# Sequence variants of a minibinder against YgiN

The target is the bacterial quinol monooxygenase YgiN.

Target sequence: MPIVRIAELEIDPDQLERYKTLLAEEIEASVTKEPGVLALYAVSLAGSPAQIRIVEIYTDQQAYEAHLRTPHFLAYKTQTAAMVRSLRLVETDPILLRAKGG

Starting binder sequence: SKFDKADQVAEKNIPKLKKEASKQGLIIFLNVSDKGLLPIIIMSKKTGNELFFAFQLSPDLTEKELYKYFEEAIRKFKEKQ

Co-folded model of the target and the binder:
């Protein structure tokens, strides 16, 4: 069963554009290089741009833990640590995971 | 890598450290990078709150030092809750 989590982040508004650049680079590297990272969809809340939501989908717990060990994830975490005011990971029970092909 | 010994010390102890954190309602992830960083990620099972810590290691990491970093990360995490 895949692991599905929603990350809820508050980002320092003064660093938001730099944060978004680093996040995009990390997401692209993760999806491209890690077969166990099935999806990383990041958005900001409309009207609250420093409030970020990321839907994270991994094949299993081992895939998630491997993701945390990658150089691209560690670079992202170290470079953004001071930009993140809070991070909450929300566990989910998937109902259905479907996307149009591609 | 000059951090192979440190990585072996961490790898040997990770299961015990994860069990200790779990008894406190916490999920942790840690490993040694090839640049001598010890990233530690801590998440509360109850709230989902997560913090990231990184400690700079020497190549001569001992189990005692590893446990010191673990305990410091846990303490800092709890202080921010």
């Amino acid at each position: 069963m895949p692991i599905v989590r929603i990350a809820e982040l508050e980002i320092d508004p003064d660093q938001l554009e730099r944060y978004k650049t680093l996040l995009a680079e990390e997401i692209e590297a993760s999806v491209t290089k890690e077969p166990g990272v099935l999806a990383l969809y990041a958005v900001s809340l409309a009207g609250s741009p420093a409030q970020i939501r990321i839907v994270e989908i991994y094949t299993d717990q081992q895939a998630y833990e491997a993701h945390l060990r990658t150089p691209h994830f560690l670079a992202y975490k170290t470079q953004t640590a001071a930009m993140v005011r809070s991070l909450r990971l929300v566990e989910t029970d998937p109902i259905l995971l479907r996307a149009k092909g591609g | 890598s000059k951090f192979d010994k440190a990585d072996q010390v961490a790898e040997k102890n990770i299961p015990k450290l994860k069990k200790e954190a779990s008894k406190q309602g916490l999920i942790i992830f840690l490993n040694v990078s090839d640049k001598g960083l010890l990233p530690i990620i801590i998440m509360s099972k109850k709230t989902g709150n997560e913090l990231f810590f990184a400690f700079q290691l020497s190549p001569d990491l001992t189990e005692k030092e590893l446990y010191k970093y673990f305990e410091e990360a846990i303490r800092k995490f709890k202080e921010k809750q």

All structures and rankings here are computed predictions, untested by experiment.

## The binder's sheet and adjoining loops

The first variant carries M43F+F52A. In the starting binder, M43 on strand 2 rests against target L89, and F52 on strand 3 covers target K77 and T78. The variant ranks far worse, so the starting design remains the parent, the best design so far. No reliable binding mode is predicted. Alanine probably gives up useful packing, though phenylalanine may also crowd position 43.

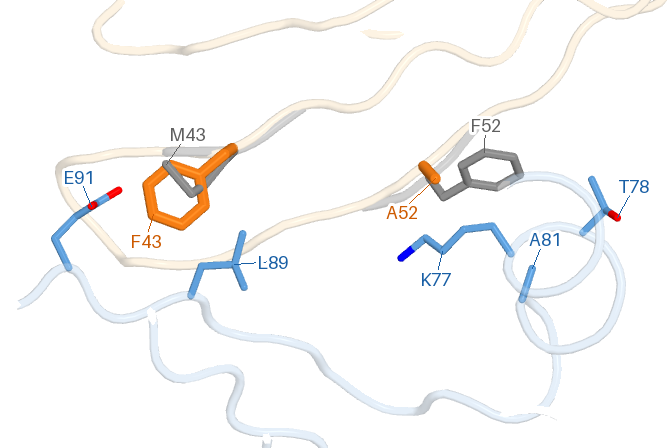
M43F+F52A overlaid on the parent's pose near target K77, T78 and L89, with old side chains gray, new ones orange and target residues blue. These views use one predicted model apiece and draw its polar contacts as dashes; only those that persist from model to model count as bonds in the text.

I27K+S33W changes a strand 1 residue with no stable target contact and a loop serine that grazes target L74. Predicted affinity rises, and this variant becomes the parent. W33 lies against target L74 and A75, while K27 just reaches target E91. Added nonpolar burial, charge attraction or both could account for the gain.

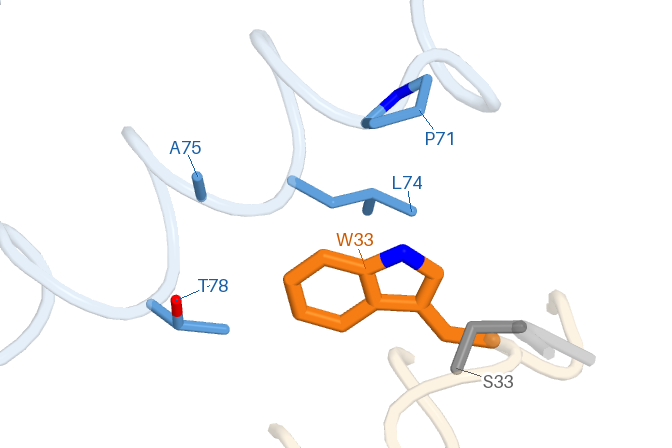
S33W beside target P71, L74, A75 and T78.

In F29K+G48I, the original phenylalanine sits against target E65 and L68, and the glycine forms a backbone hydrogen bond with target L89. The ranking drops sharply, and the binder cannot be placed with confidence. Lysine likely suits the nonpolar L68 poorly, and a branched side chain at 48 may hinder strand pairing.

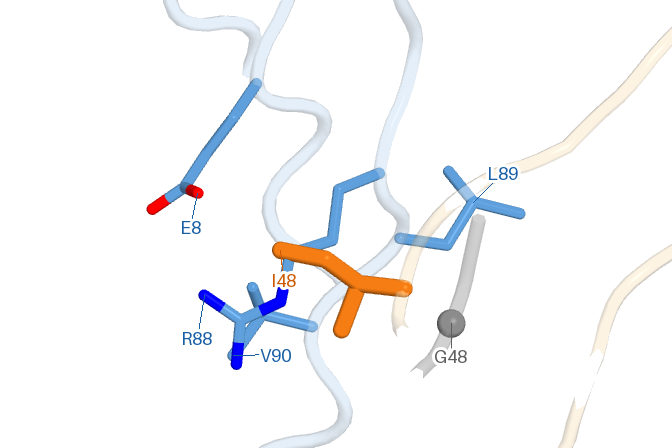
G48I overlaid on the parent's pose near target R88, L89 and V90.

F29V+N31V replaces the same phenylalanine along with loop residue N31, which lightly contacts target R69 and L74. This variant ranks far worse and has no dependable pose. Valine is nonpolar but may be too short to reach the target helix from position 29, although N31V could share the blame.

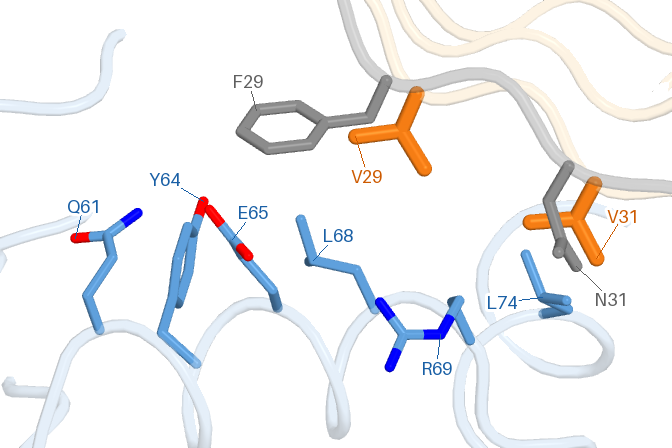
F29V+N31V near target E65, L68, R69 and L74.

T47Y+N49W+E50Y alters the edge of the binder's sheet. T47 hydrogen-bonds through its backbone to target R88, N49 brushes target L87 and R88, and E50 pairs with the backbone of target L87 while forming a salt bridge with target K77. Predicted affinity falls steeply. The pose is unresolved, perhaps because three aromatic side chains crowd the paired strands.

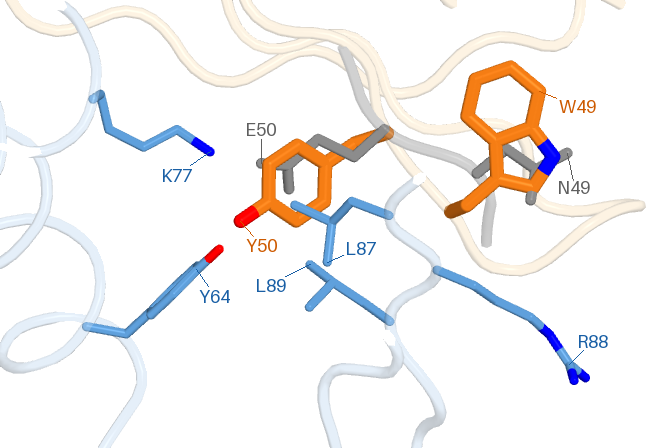
E50Y+N49W overlaid on the parent's pose near target K77, L87 and R88.

F29Y+I41S+M43Q changes three packing residues: F29 meets target E65 and L68, I41 meets target L68 and F73, and M43 meets target L89. The ranking is essentially unchanged, and the parent stays. Y29 keeps the ring packing and hydrogen-bonds to target Q61, Q43 retains L89 and hydrogen-bonds to target Y64, and S41 loses contact. Gains and losses may cancel.

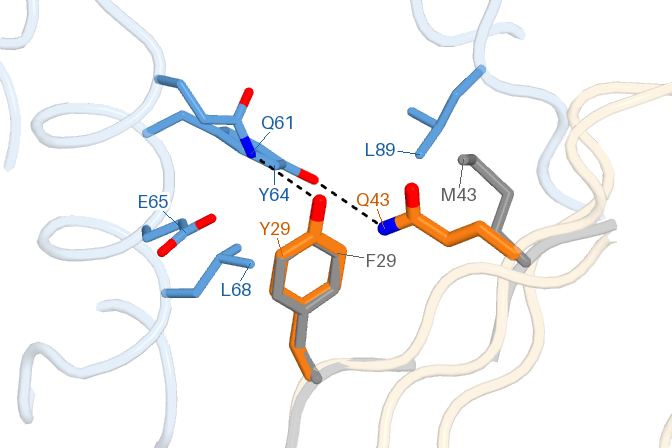
F29Y+M43Q among target Q61, Y64, E65, L68 and L89.

L37R+T47I replaces a leucine at the fringe of target T78 and the threonine whose backbone bonds to target R88. The variant ranks far below the parent, with no trustworthy pose. These modest contacts do not readily explain so large a loss.

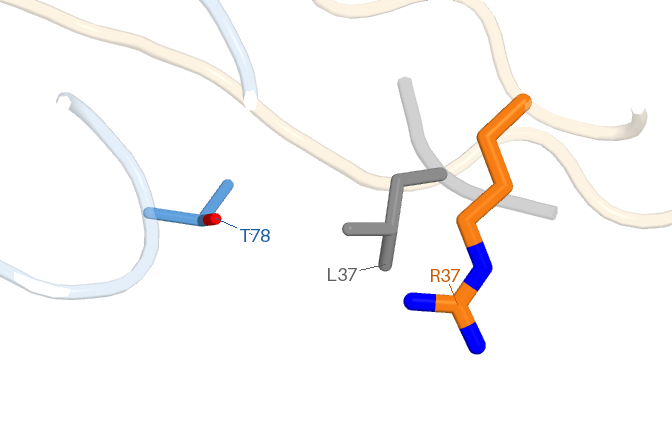
L37R overlaid on the parent's pose beside target T78.

W33S+M43Q removes the tryptophan lying on target L74 and A75 and exchanges the methionine on target L89. It ranks better and is carried forward. S33 makes no lasting contact, whereas Q43 keeps the L89 packing and adds a hydrogen bond to target Y64. That bond is a plausible source of the gain, and the tryptophan is dispensable in this background.

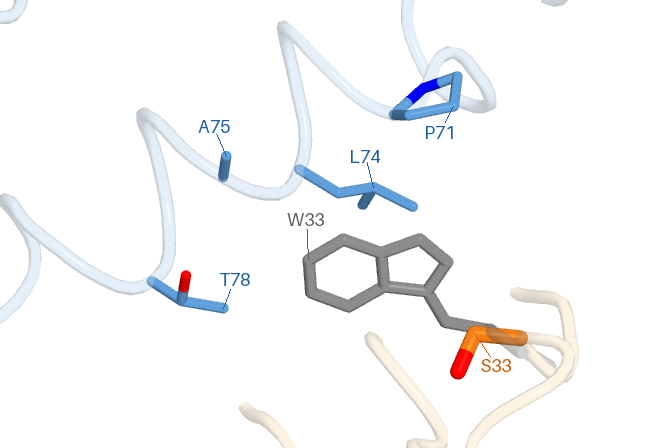
W33S beside target P71, L74, A75 and T78.

## Strand 3 and the neighboring sheet face

N49R+F52P replaces the asparagine skimming target L87 and R88 and the ring covering target K77 and T78. A large fall in predicted affinity follows, and no clear pose emerges. Proline is the likelier cause, since it removes the ring and lacks the backbone NH used in regular strand pairing.

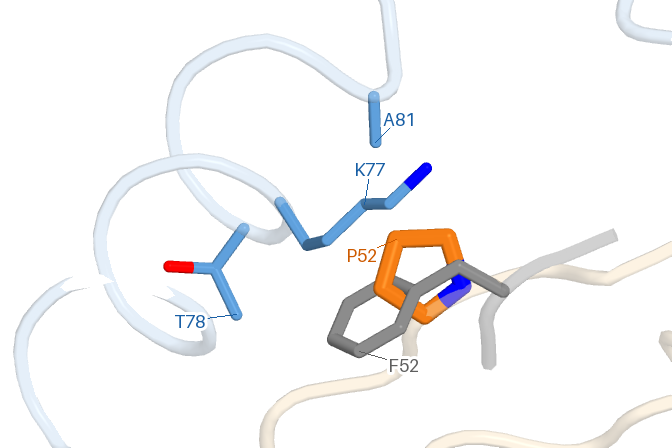
F52P near target K77, T78 and A81.

F29A+E50K trims the ring that contacts target Y64, E65 and L68 and reverses the charge facing target K77. The variant ranks much worse. Its placement is uncertain, but both lost packing and repulsion between the lysines are reasonable explanations.

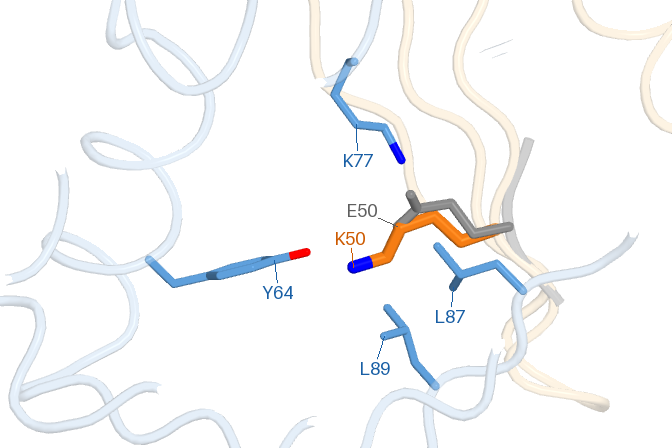
E50K overlaid on the parent's pose near target Y64, K77, L87 and L89.

In L37F+Q43G, the original leucine only grazes target T78, while the glutamine engages target Y64 and L89. Predicted affinity falls sharply. F37 now leans on T78 and binder K18 gains a salt bridge with target E65, but G43 makes no stable contact and binder E50 loses its bridge to target K77. Glycine probably leaves a gap and loosens strand 2.

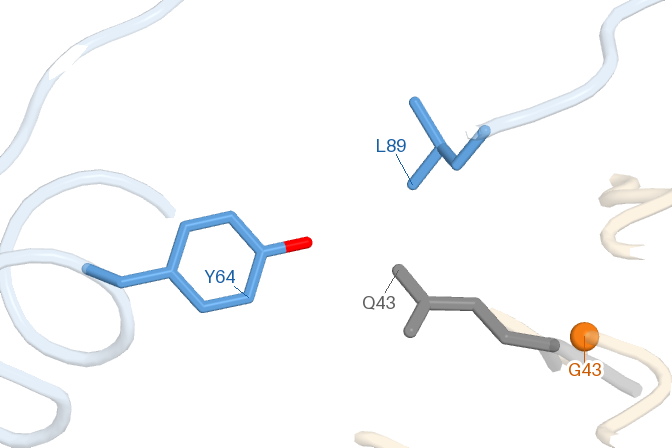
Q43G beside target Y64 and L89.

Q43A+E50Q shortens that same glutamine and neutralizes the glutamate paired with target K77. It ranks far worse, without a credible binding mode. Alanine cannot hydrogen-bond to target Y64 through its side chain, and glutamine cannot form a salt bridge, so either loss may matter.

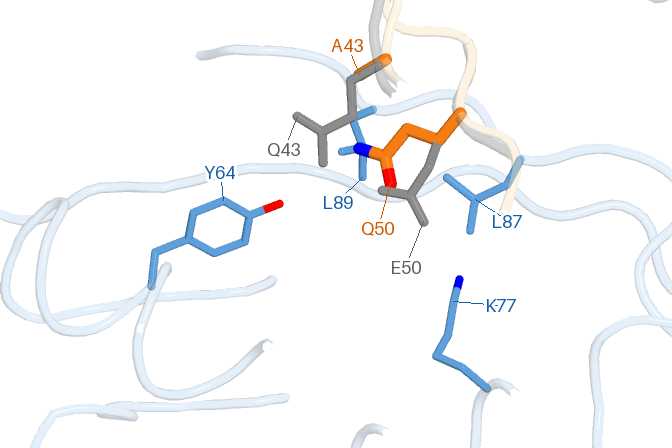
E50Q+Q43A overlaid on the parent's pose near target Y64, K77, L87 and L89.

N31F+Q43R changes the loop asparagine at the edge of target R69 and, again, the glutamine on target Y64 and L89. The ranking improves, making this the parent. F31 nestles against target L68, R69 and L74. R43 preserves both glutamine contacts and adds a salt bridge with target E91, despite the like charge of target R5 nearby. Elsewhere, binder E11 pairs with target R69, the bridge from binder E50 to target K77 is lost, and some packing rearranges. The new contacts apparently outweigh the losses, though neither mutation is tested alone.

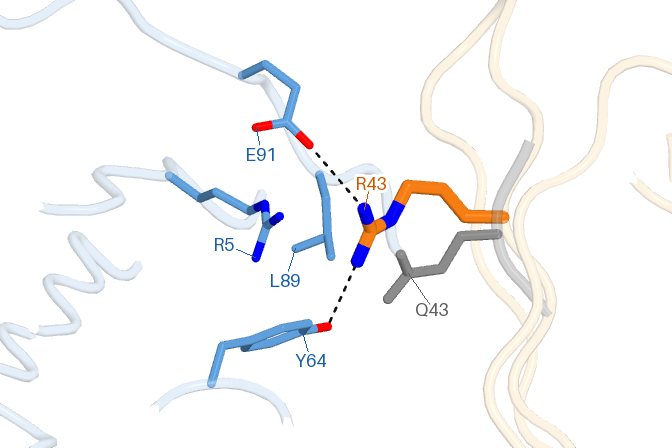
Q43R among target R5, Y64, L89 and E91.

## Contacts along the target's helices and edge strand

I41Y+N49D replaces the isoleucine on target L68 and the asparagine lightly touching target L87 and R88. Predicted affinity holds about level, and neither mutation is kept. Y41 hydrogen-bonds to the L68 backbone and also reaches target F73 and K77, D49 stays peripheral, and binder E50 loses its packing on target L89. Position 41 seems to have room for a ring without clearly benefiting from one.

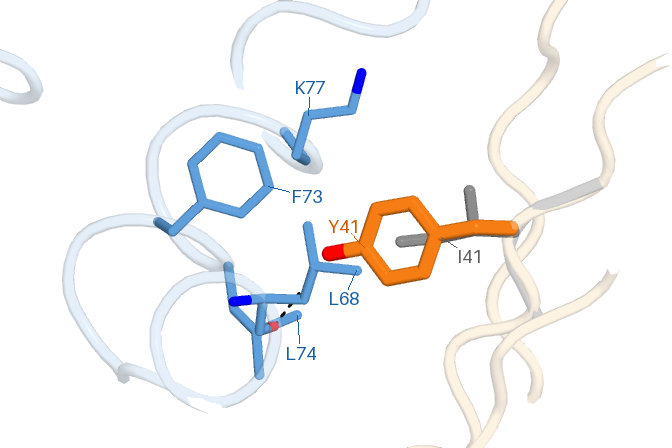
I41Y among target L68, F73, L74 and K77.

L37Y+G48L alters the leucine bordering target T78 and the glycine paired with the backbone of target L89. This variant ranks far worse. L48 keeps the backbone bond and contacts target V90, but the binder shifts, Y37 finds no steady partner, and binder E50 slips off L89. A bulky side chain at 48 may force a poorer alignment.

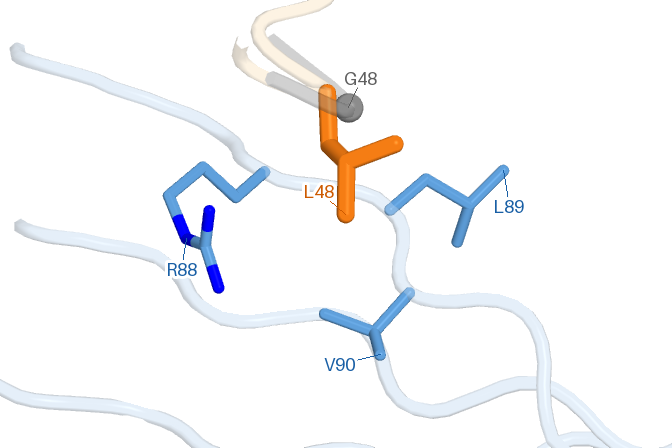
G48L beside target R88, L89 and V90.

F3Y+F31Y+L57V changes three loop residues, of which only F31 consistently touches the target, at L68, R69 and L74. Predicted affinity rises, and all three mutations are carried forward. Y31 keeps the packing on L68 and R69 and hydrogen-bonds to the L68 backbone. Binder D7, K18 and K27 gain salt bridges with target R69, E65 and E91, respectively. The new hydroxyl may settle the pose, although Y3 and V57, still out of contact, could act indirectly.

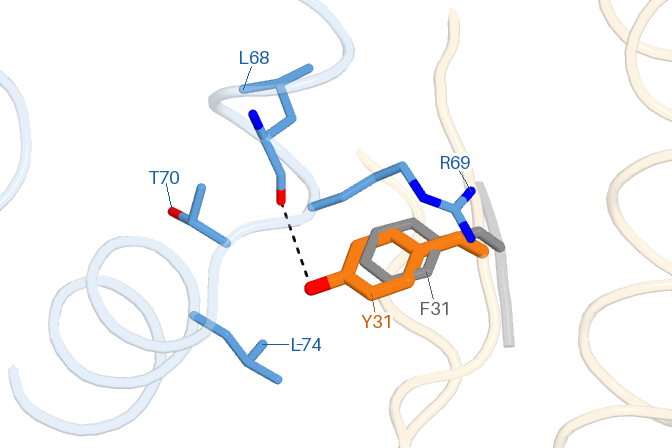
F31Y beside target L68, R69, T70 and L74.

E50D+F52P replaces the glutamate lying along target L87 and L89 and the phenylalanine on target L74, K77 and T78. The ranking falls a long way, and no reliable complex is predicted. As in the earlier F52P variant, ring loss and strand distortion are likely, but the shorter aspartate may contribute.

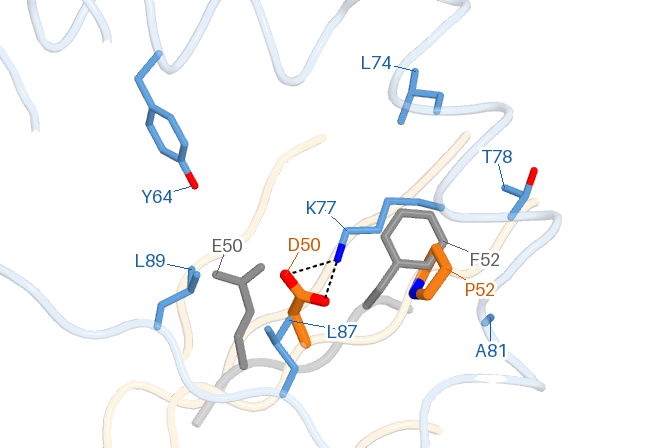
E50D+F52P near target L74, K77, T78, L87 and L89.

K27L+L37I exchanges a lysine that pairs with target E91 close to target R5, and a leucine resting on target L74. The variant ranks about the same, so the parent is retained. I37 preserves the L74 contact, while L27 has no stable partner. Losing an attraction and a repulsion together may have little net effect.

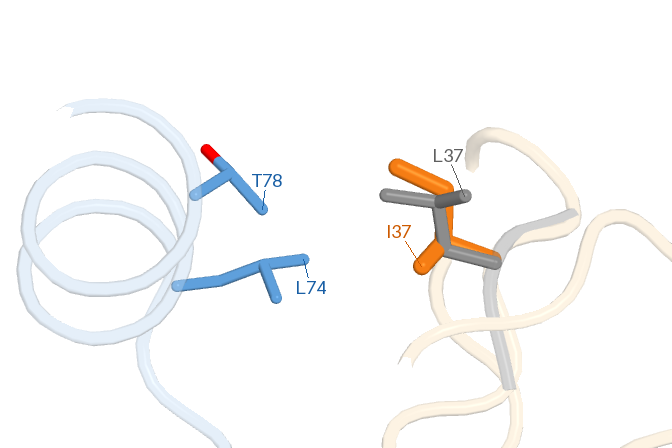
L37I beside target L74 and T78.

## The whole interface

The best design is the F3Y+F31Y+L57V variant. It differs from the start by F3Y+I27K+N31Y+M43R+L57V, ranks far better, and has a confidently predicted interface.

Final binder sequence: SKYDKADQVAEKNIPKLKKEASKQGLKIFLYVSDKGLLPIIIRSKKTGNELFFAFQVSPDLTEKELYKYFEEAIRKFKEKQ

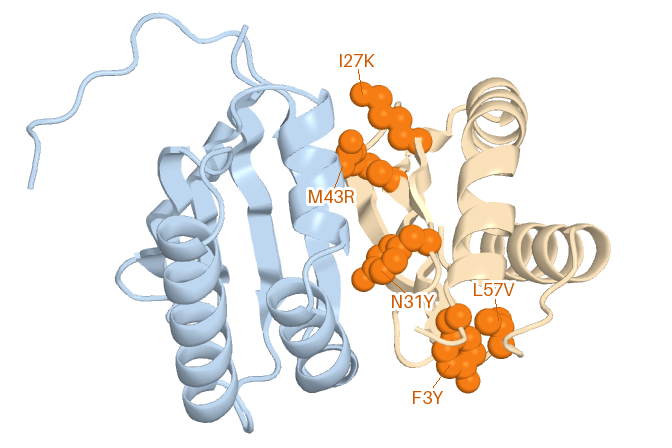
The final complex, with the target pale blue, the binder pale orange and side chains that differ from the start as orange spheres.

The predictions favor a binder that pairs with the target's edge strand and covers the adjacent helices with aromatic rings, though each preference is inferred from combined mutations. Binder G48 and E50 supply the backbone bonds to target L89 and L87. Position 29 suits phenylalanine or tyrosine over target E65 and L68, position 31 a tyrosine bonding to the L68 backbone, and position 52 a phenylalanine over target L74, K77 and T78.

At binder position 43, the favored side chain is long with a polar tip, as in arginine, which reaches target Y64, L89 and E91. Around the rim, binder D7, E11 and K18 complement the charges of target R69 and E65. Binder positions 27, 33 and 41 appear more tolerant.

The predictions argue against small or charged residues at binder position 29, glycine or alanine at 43, bulk at 48, and proline or alanine at 52. Every variant that replaces T47 or E50 also ranks far worse, so both are best retained.